# Mutations in a minibinder against ribosomal protein eL33

The target was large ribosomal subunit protein eL33.

Target sequence: MNGTIVNFRRGRHTQYPNQAIIHIDSSKSKEDAEKMLDKKVTWTTASKKEIIGKTTKAHGNSGAILARFETGLPGQCIGTKVKVE

Starting binder sequence: SELKRFLKRLTDQLVFEIYEELKGKKVSDKMKARIVKKYGEKIKKYGDPLITYVFVISLDVYLYDYQNGEEESLEYMLEEFKYNFNLFLDYYFQ

Modelled complex:
């Protein structure tokens, strides 16, 4: 299934460049997001390199999901698609 | 582009309005939903549905983090939202 990266995770005075918030259209609630945890997430660069991550936590009340990637993502990832499996 | 600059100015204004509407209040789930809907509609007129989608979901996430104590400052949280959305606009309109 496909998701969209909507922002990077941020905390108080902290940026987490390898953690991103994703949203899948079918995920409409925190409960929906909780069913999609511990799944492989793949972001593919323009040069077809794959950066792999994993869904870790439901985030927000609109079904958004936190994902942790193996490496930092470039800022141009915001608004782009990921594969979730 | 002129549309990118306009959307950045609009976002700056909308963030100010959101701050004024929420300052001094405990943000509830109902209040958050109302704010996200109201301000999502204000940006919807000016672009591709993807622009509205990123705006709406990102705003919801930032307000959720504020609501749940991830950030103590509403002003800081909204500035972080604005930074994230401006970054998206920079790459969207490059």
């Amino acid at each position: 299934m496909n998701g969209t990266i909507v922002n990077f995770r941020r905390g108080r005075h902290t940026q987490y460049p390898n953690q991103a918030i994703i949203h899948i259209d079918s995920s409409k609630s925190k409960e929906d997001a909780e069913k999609m945890l511990d799944k492989k997430v793949t972001w593919t660069t323009a040069s077809k390199k794959e950066i792999i991550g994993k869904t870790t936590k439901a985030h927000g009340n609109s079904g958004a999901i936190l994902a942790r990637f193996e490496t930092g993502l470039p800022g141009q990832c915001i608004g782009t698609k990921v594969k979730v499996e | 582009s002129e549309l990118k600059r306009f959307l950045k100015r609009l976002t700056d204004q909308l963030v100010f309005e959101i701050y004024e509407e929420l300052k001094g209040k405990k943000v509830s789930d109902k209040m958050k939903a109302r704010i996200v809907k109201k301000y999502g509609e204000k940006i919807k007129k000016y672009g591709d549905p993807l622009i509205t989608y990123v705006f709406v979901i990102s705003l919801d996430v930032y307000l959720y983090d504020y609501q749940n104590g991830e950030e103590e400052s509403l002003e800081y949280m909204l500035e972080e939202f604005k930074y994230n959305f401006n970054l998206f606009l920079d790459y969207y309109f490059q």

None of these binders was made or tested, so every structure and binding effect is a prediction.

## Trial 1: Val54 to Phe

Binder Val54, in helix 3, grazed target Val6, Ile78 and Gly79. Phe was predicted to be severely damaging. The variant could not be placed reliably, perhaps because the rigid ring did not fit there.

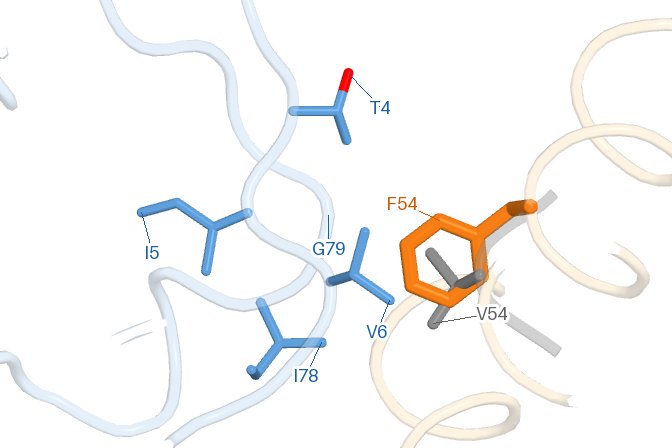
Val54 to Phe beside target Val6, Ile78 and Gly79, with the old side chain gray, the new one orange and target residues blue. Here and below, any dashes link polar atoms that lie close in one sampled model; only those that persist from model to model count as bonds in the text.

## Trial 2: Asn84 to Phe

Binder Asn84, in helix 4, hydrogen-bonded to the target's Val6 backbone and lay against its Asn7. With Phe, computed binding went down. No dependable binding geometry emerged, leaving the cause uncertain.

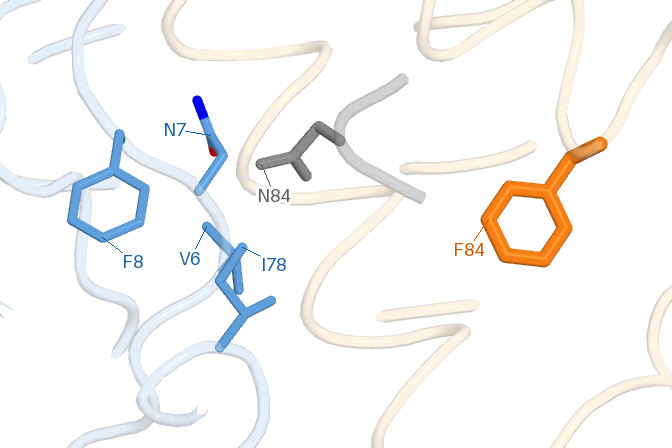
Asn84 to Phe, overlaid on the earlier pose, near target Val6 and Asn7.

## Trial 3: Tyr53 to His

In helix 3, binder Tyr53 rested against target Thr4 and His23, hydrogen-bonding to the latter. His was predicted to be tolerated but was not kept. It retained both packing contacts without the bond, suggesting that the bond mattered little.

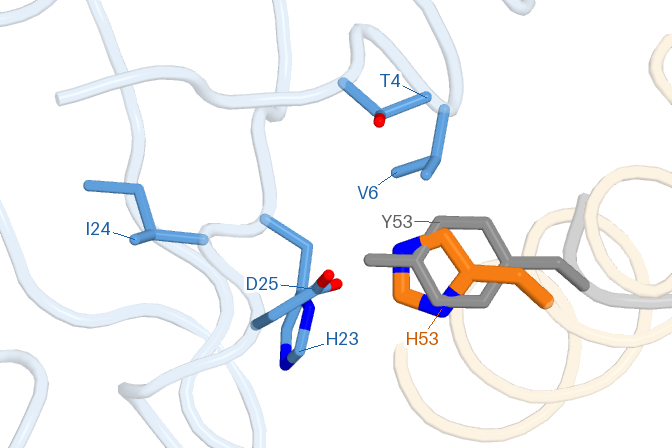
Tyr53 to His near target Thr4 and His23.

## Trial 4: Asp60 to Asn and Glu80 to Tyr

Binder Asp60 (helix 3) hydrogen-bonded to target Ser62, and binder Glu80 (helix 4) formed a salt bridge with target Arg10. The pair was computed to be unfavorable. Asn60 kept the bond, while Tyr80 touched Arg10 without pairing with its charge. The lost salt bridge may have contributed, though neither mutation was isolated.

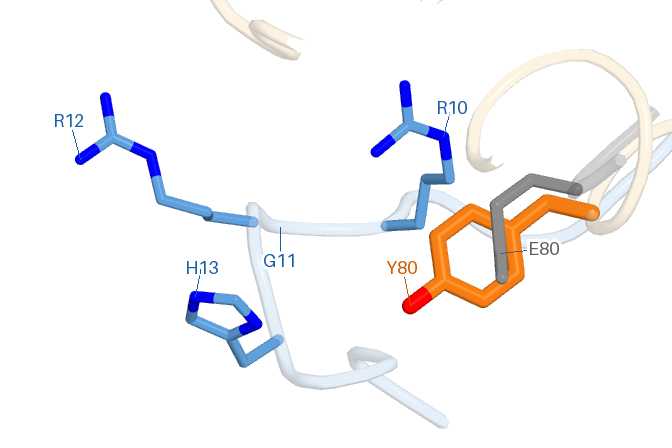
Glu80 to Tyr near target Arg10.

## Trial 5: Tyr53 to Leu

Binder Tyr53 still contacted target Thr4 and bonded to target His23. Leu improved predicted binding, and this variant became the running best. It nestled against both residues, so a compact aliphatic group apparently suited this surface better than a polar ring.

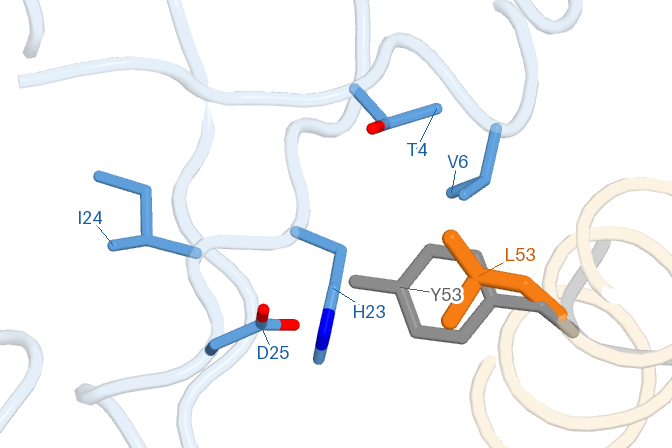
Tyr53 to Leu near target Thr4 and His23.

## Trial 6: Asn84 to Phe

With Leu53 in place, binder Asn84 still met the target's Val6 backbone and Asn7. The Phe variant was predicted to bind far worse. It had no reliable placement; a lost hydrogen bond or crowding by neighboring side chains was a possible cause.

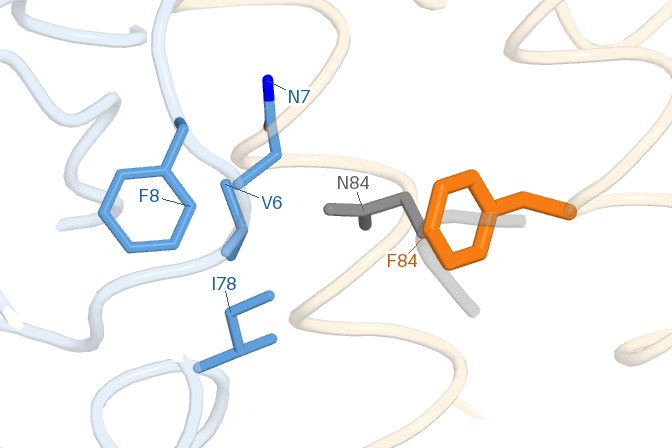
Asn84 to Phe, overlaid on the earlier pose, near target Asn7 and Ile78.

## Trial 7: Lys32 to Ile

Binder Lys32, in helix 2, only brushed target Ser62. Ile reduced predicted binding. It made no lasting target contact, and although hydrogen bonds appeared elsewhere, the binder lost its Glu80 salt bridge and Asn84 hydrogen bond, suggesting an indirect effect.

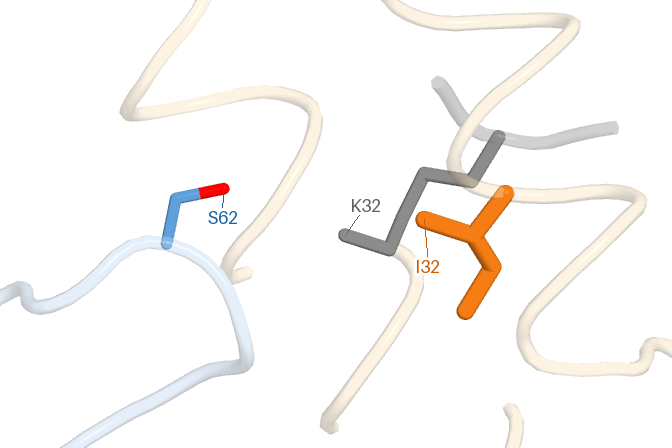
Lys32 to Ile near target Ser62.

## Trial 8: Leu50 to Gln and Tyr62 to Leu

In helix 3, binder Leu50 skimmed target Thr4 and Gly79, while binder Tyr62 leaned on target Asn7 and Arg10. Computed binding went down. Gln50 hydrogen-bonded to the Gly79 backbone, but Leu62 scarcely reached Arg10. Losing the ring's packing may have outweighed the new bond.

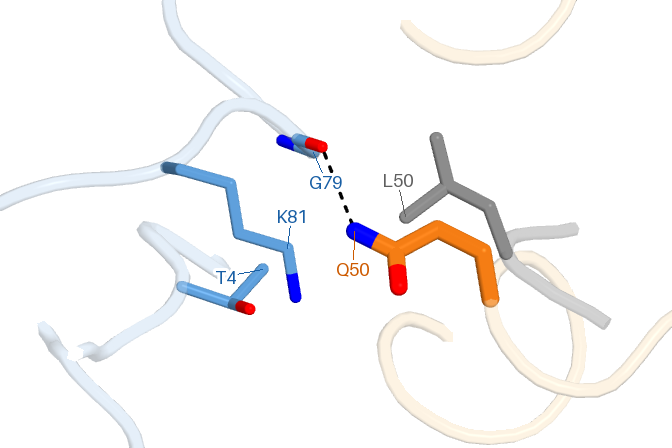
Leu50 to Gln near target Thr4 and Gly79.

## Trial 9: Leu50 to Val and Glu80 to Lys

Binder Leu50 lightly touched target Thr4 and Gly79, and binder Glu80 paired with target Arg10. Together the mutations were predicted to be damaging. Val50 settled against Gly79, but Lys80 brought a positive charge close to Arg10, making repulsion a plausible contributor.

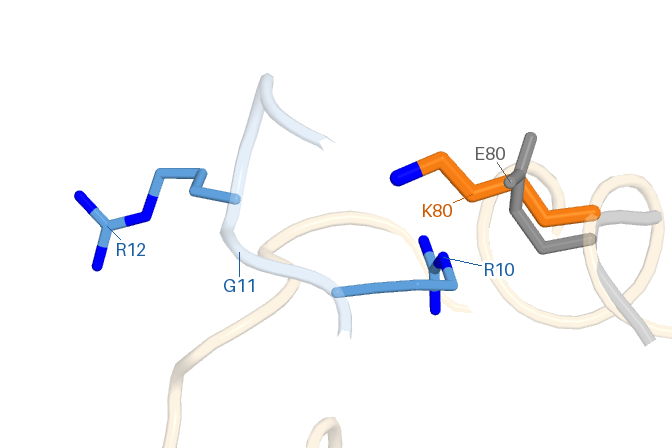
Glu80 to Lys near target Arg10.

## Trial 10: Ala33 to Asn

Binder Ala33, in helix 2, had no persistent target contact. Asn was computed to be unfavorable. It had none either, so contacts did not explain the result; Asn's weaker preference for helices might.

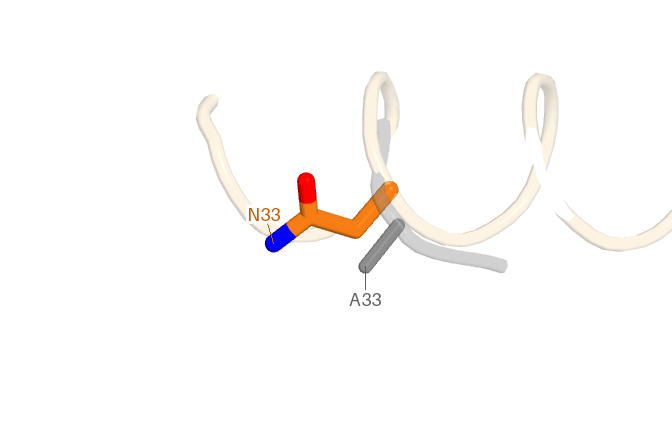
Ala33 to Asn, with no target residue near enough to draw.

## Trial 11: Val54 to Met and Glu71 to Phe

Binder Val54 hardly reached target Val6, Ile78 and Gly79, and Glu71, in a binder loop, formed a salt bridge with target Arg10. The pair was predicted to be advantageous and joined the running best. Met54 packed against all three neighbors, Phe71 lay against Arg10, and binder Asp60 gained bonds to the backbone of target Asn61 and Ser62. Flexible Met plausibly filled space that Phe could not fit at 54, and aromatic rings can interact well with arginine, but the two contributions were not separated.

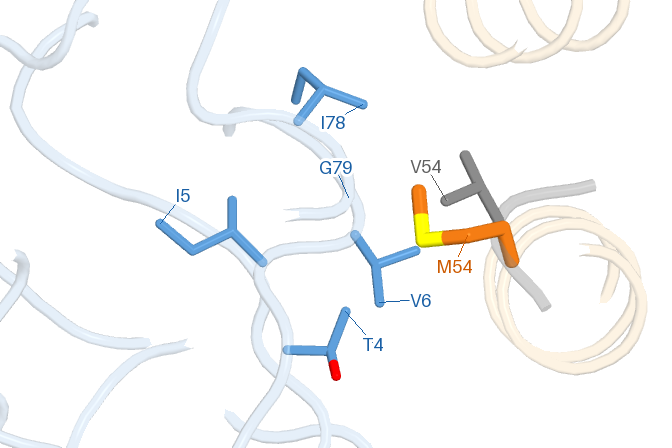
Val54 to Met near target Val6, Ile78 and Gly79.

## Trial 12: Ala33 to Asn

In the new running best, binder Ala33 still lacked a steady target partner. Predicted binding was reduced with Asn. It found no partner either, and binder Asp60 stopped packing against target Asn61, possibly reflecting a small local shift.

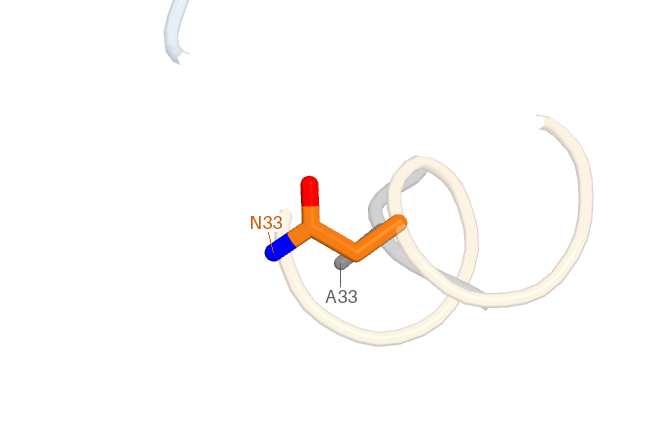
Ala33 to Asn, with no target residue within drawing range.

## Trial 13: Ala33 to Asn and Asn84 to Phe

Binder Ala33 had no steady target contact, and binder Asn84 now only grazed target Asn7. Computed binding went down sharply. Asn33 brushed target Asn61, and Phe84 pressed against target Val6, Asn7 and Ile78. These added contacts did not account for the loss.

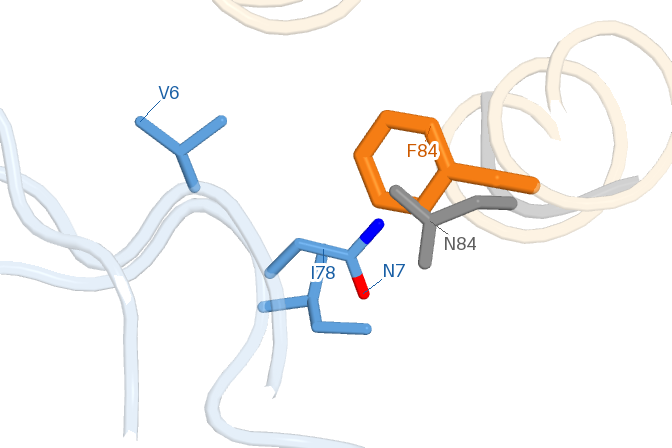
Asn84 to Phe near target Val6, Asn7 and Ile78.

## Trial 14: Tyr91 to Asn

Binder Tyr91, in helix 4, lay over target Gly75 and Gln76. Predicted binding was essentially unchanged, and the running best stayed. Asn91 touched Gln76 and bonded to the backbone of target Gly75 and Ile78, while binder Phe88 lost its packing with Ile78. New bonds may have offset lost packing.

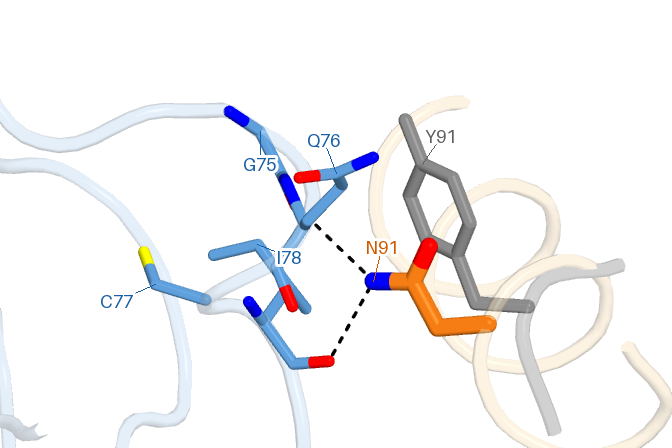
Tyr91 to Asn near target Gly75, Gln76 and Ile78.

## Trial 15: Asp65 to Ala

Binder Asp65, in helix 3, hydrogen-bonded to target His59. Ala was predicted to be highly damaging. No trustworthy complex emerged, and since Ala cannot make that bond, Asp65 was probably an important polar anchor.

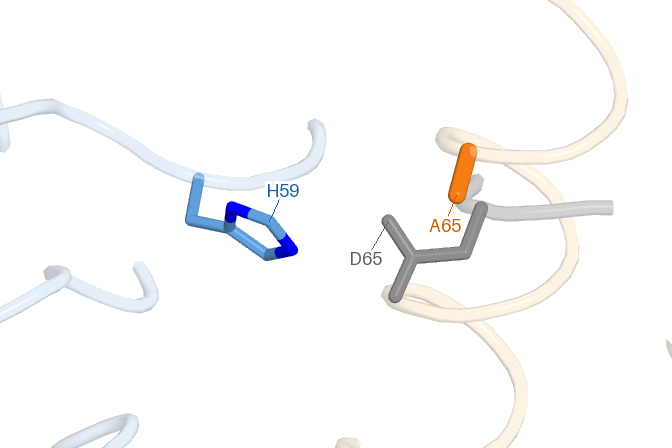
Asp65 to Ala near target His59.

## Trial 16: Met54 to Val and Tyr62 to Leu

Binder Met54 sat against target Val6, Ile78 and Gly79, and binder Tyr62 now hydrogen-bonded to target Asn7. This variant was predicted to bind much worse. Both replacements only grazed those partners, and binder Asp60 lost its bonds to the target backbone. The shorter side chains probably lacked reach, though either could have dominated the loss.

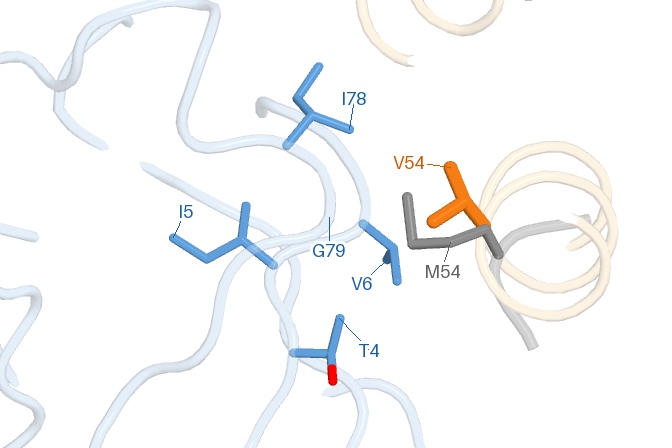
Met54 to Val near target Val6, Ile78 and Gly79.

## Trial 17: Leu53 to Ser and Phe71 to Tyr

Binder Leu53 contacted target Thr4 and His23, and binder Phe71 rested on target Arg10. The combination was computed to be strongly unfavorable. It could not be positioned with confidence. Small, polar Ser may have given up useful packing, but an effect of Tyr's hydroxyl could not be excluded.

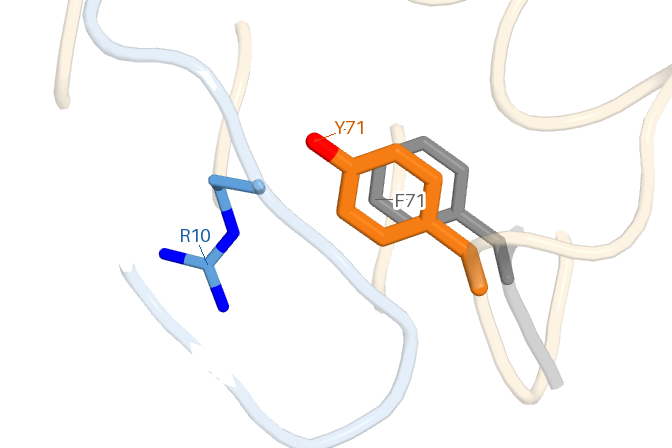
Phe71 to Tyr near target Arg10.

## Trial 18: Asn84 to Phe and Leu87 to Asn

In helix 4, binder Asn84 skimmed target Asn7, and binder Leu87 made no regular target contact. Computed binding went up, and both mutations entered the running best. Phe84 packed against target Asn7 and Ile78, Asn87 had no steady target partner, and binder Phe88 and Tyr91 lost contacts. Position 87 lies about one helical turn from 84, so replacing Leu may have made room for the ring, although Asn87 was never tried alone.

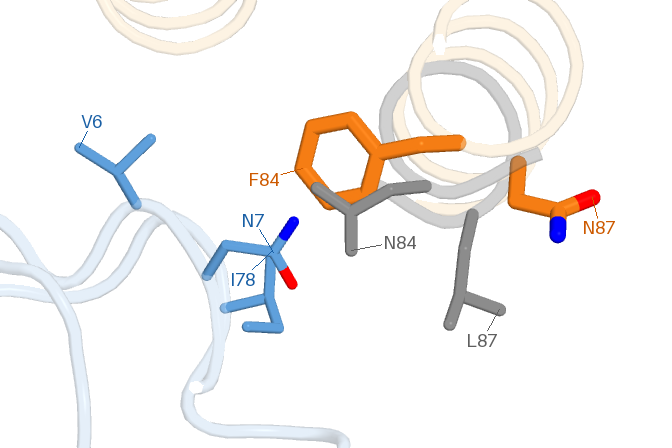
Asn84 to Phe and Leu87 to Asn, with target Val6, Asn7 and Ile78.

## Trial 19: Ala33 to Asn

Binder Ala33 remained without a stable target contact. Asn was predicted to be damaging. It lightly touched target Asn61, while neighboring binder Lys32 lost its hydrogen bond to that residue, consistent with a disturbance of helix 2.

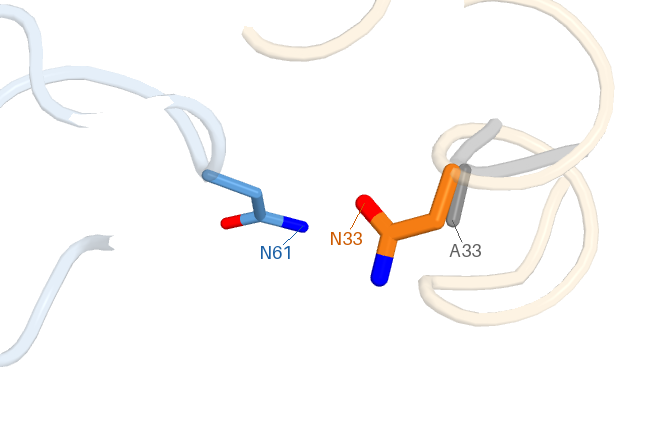
Ala33 to Asn near target Asn61.

## The final design and what the predictions favor

The best design came from trial 18 and was predicted to bind far better than the start, with a confidently modelled interface. It carried Tyr53 to Leu, Val54 to Met, Glu71 to Phe, Asn84 to Phe and Leu87 to Asn.

Final binder sequence: SELKRFLKRLTDQLVFEIYEELKGKKVSDKMKARIVKKYGEKIKKYGDPLITLMFVISLDVYLYDYQNGEFESLEYMLEEFKYFFNNFLDYYFQ

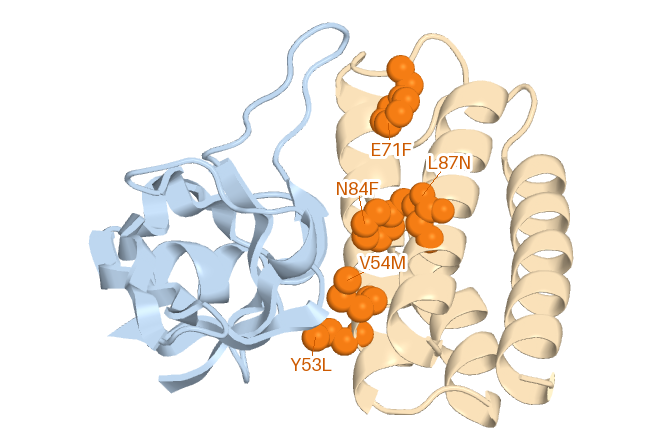
The final complex, with the target pale blue, the binder pale orange and side chains that differ from the start as orange spheres.

The predictions favored an aliphatic face on binder helix 3: Leu53 against target Thr4 and His23, and flexible Met54 against target Val6 and Gly79. The binder's Ile57, Val61 and Tyr64, never varied, extended the packing as far as target Ile21, His59 and Gly60. Beside them, binder Asp65 hydrogen-bonded to target His59, and binder Asp60 to target Asn61 and Ser62, with binder Lys32 also bonding to Asn61.

Around target Arg10, the favored design combined an acid, binder Glu80, with a ring, binder Phe71. Binder Phe84, against target Asn7 and Ile78, was favored only together with Asn at binder position 87.

On the binder, the predictions argued against Phe at 54, Ala at 65, Ile at 32 and Asn at 33. Less certainly, since these came in pairs, they also disfavored removing the acid at 80, replacing Tyr62 with Leu and shrinking Leu53 to Ser.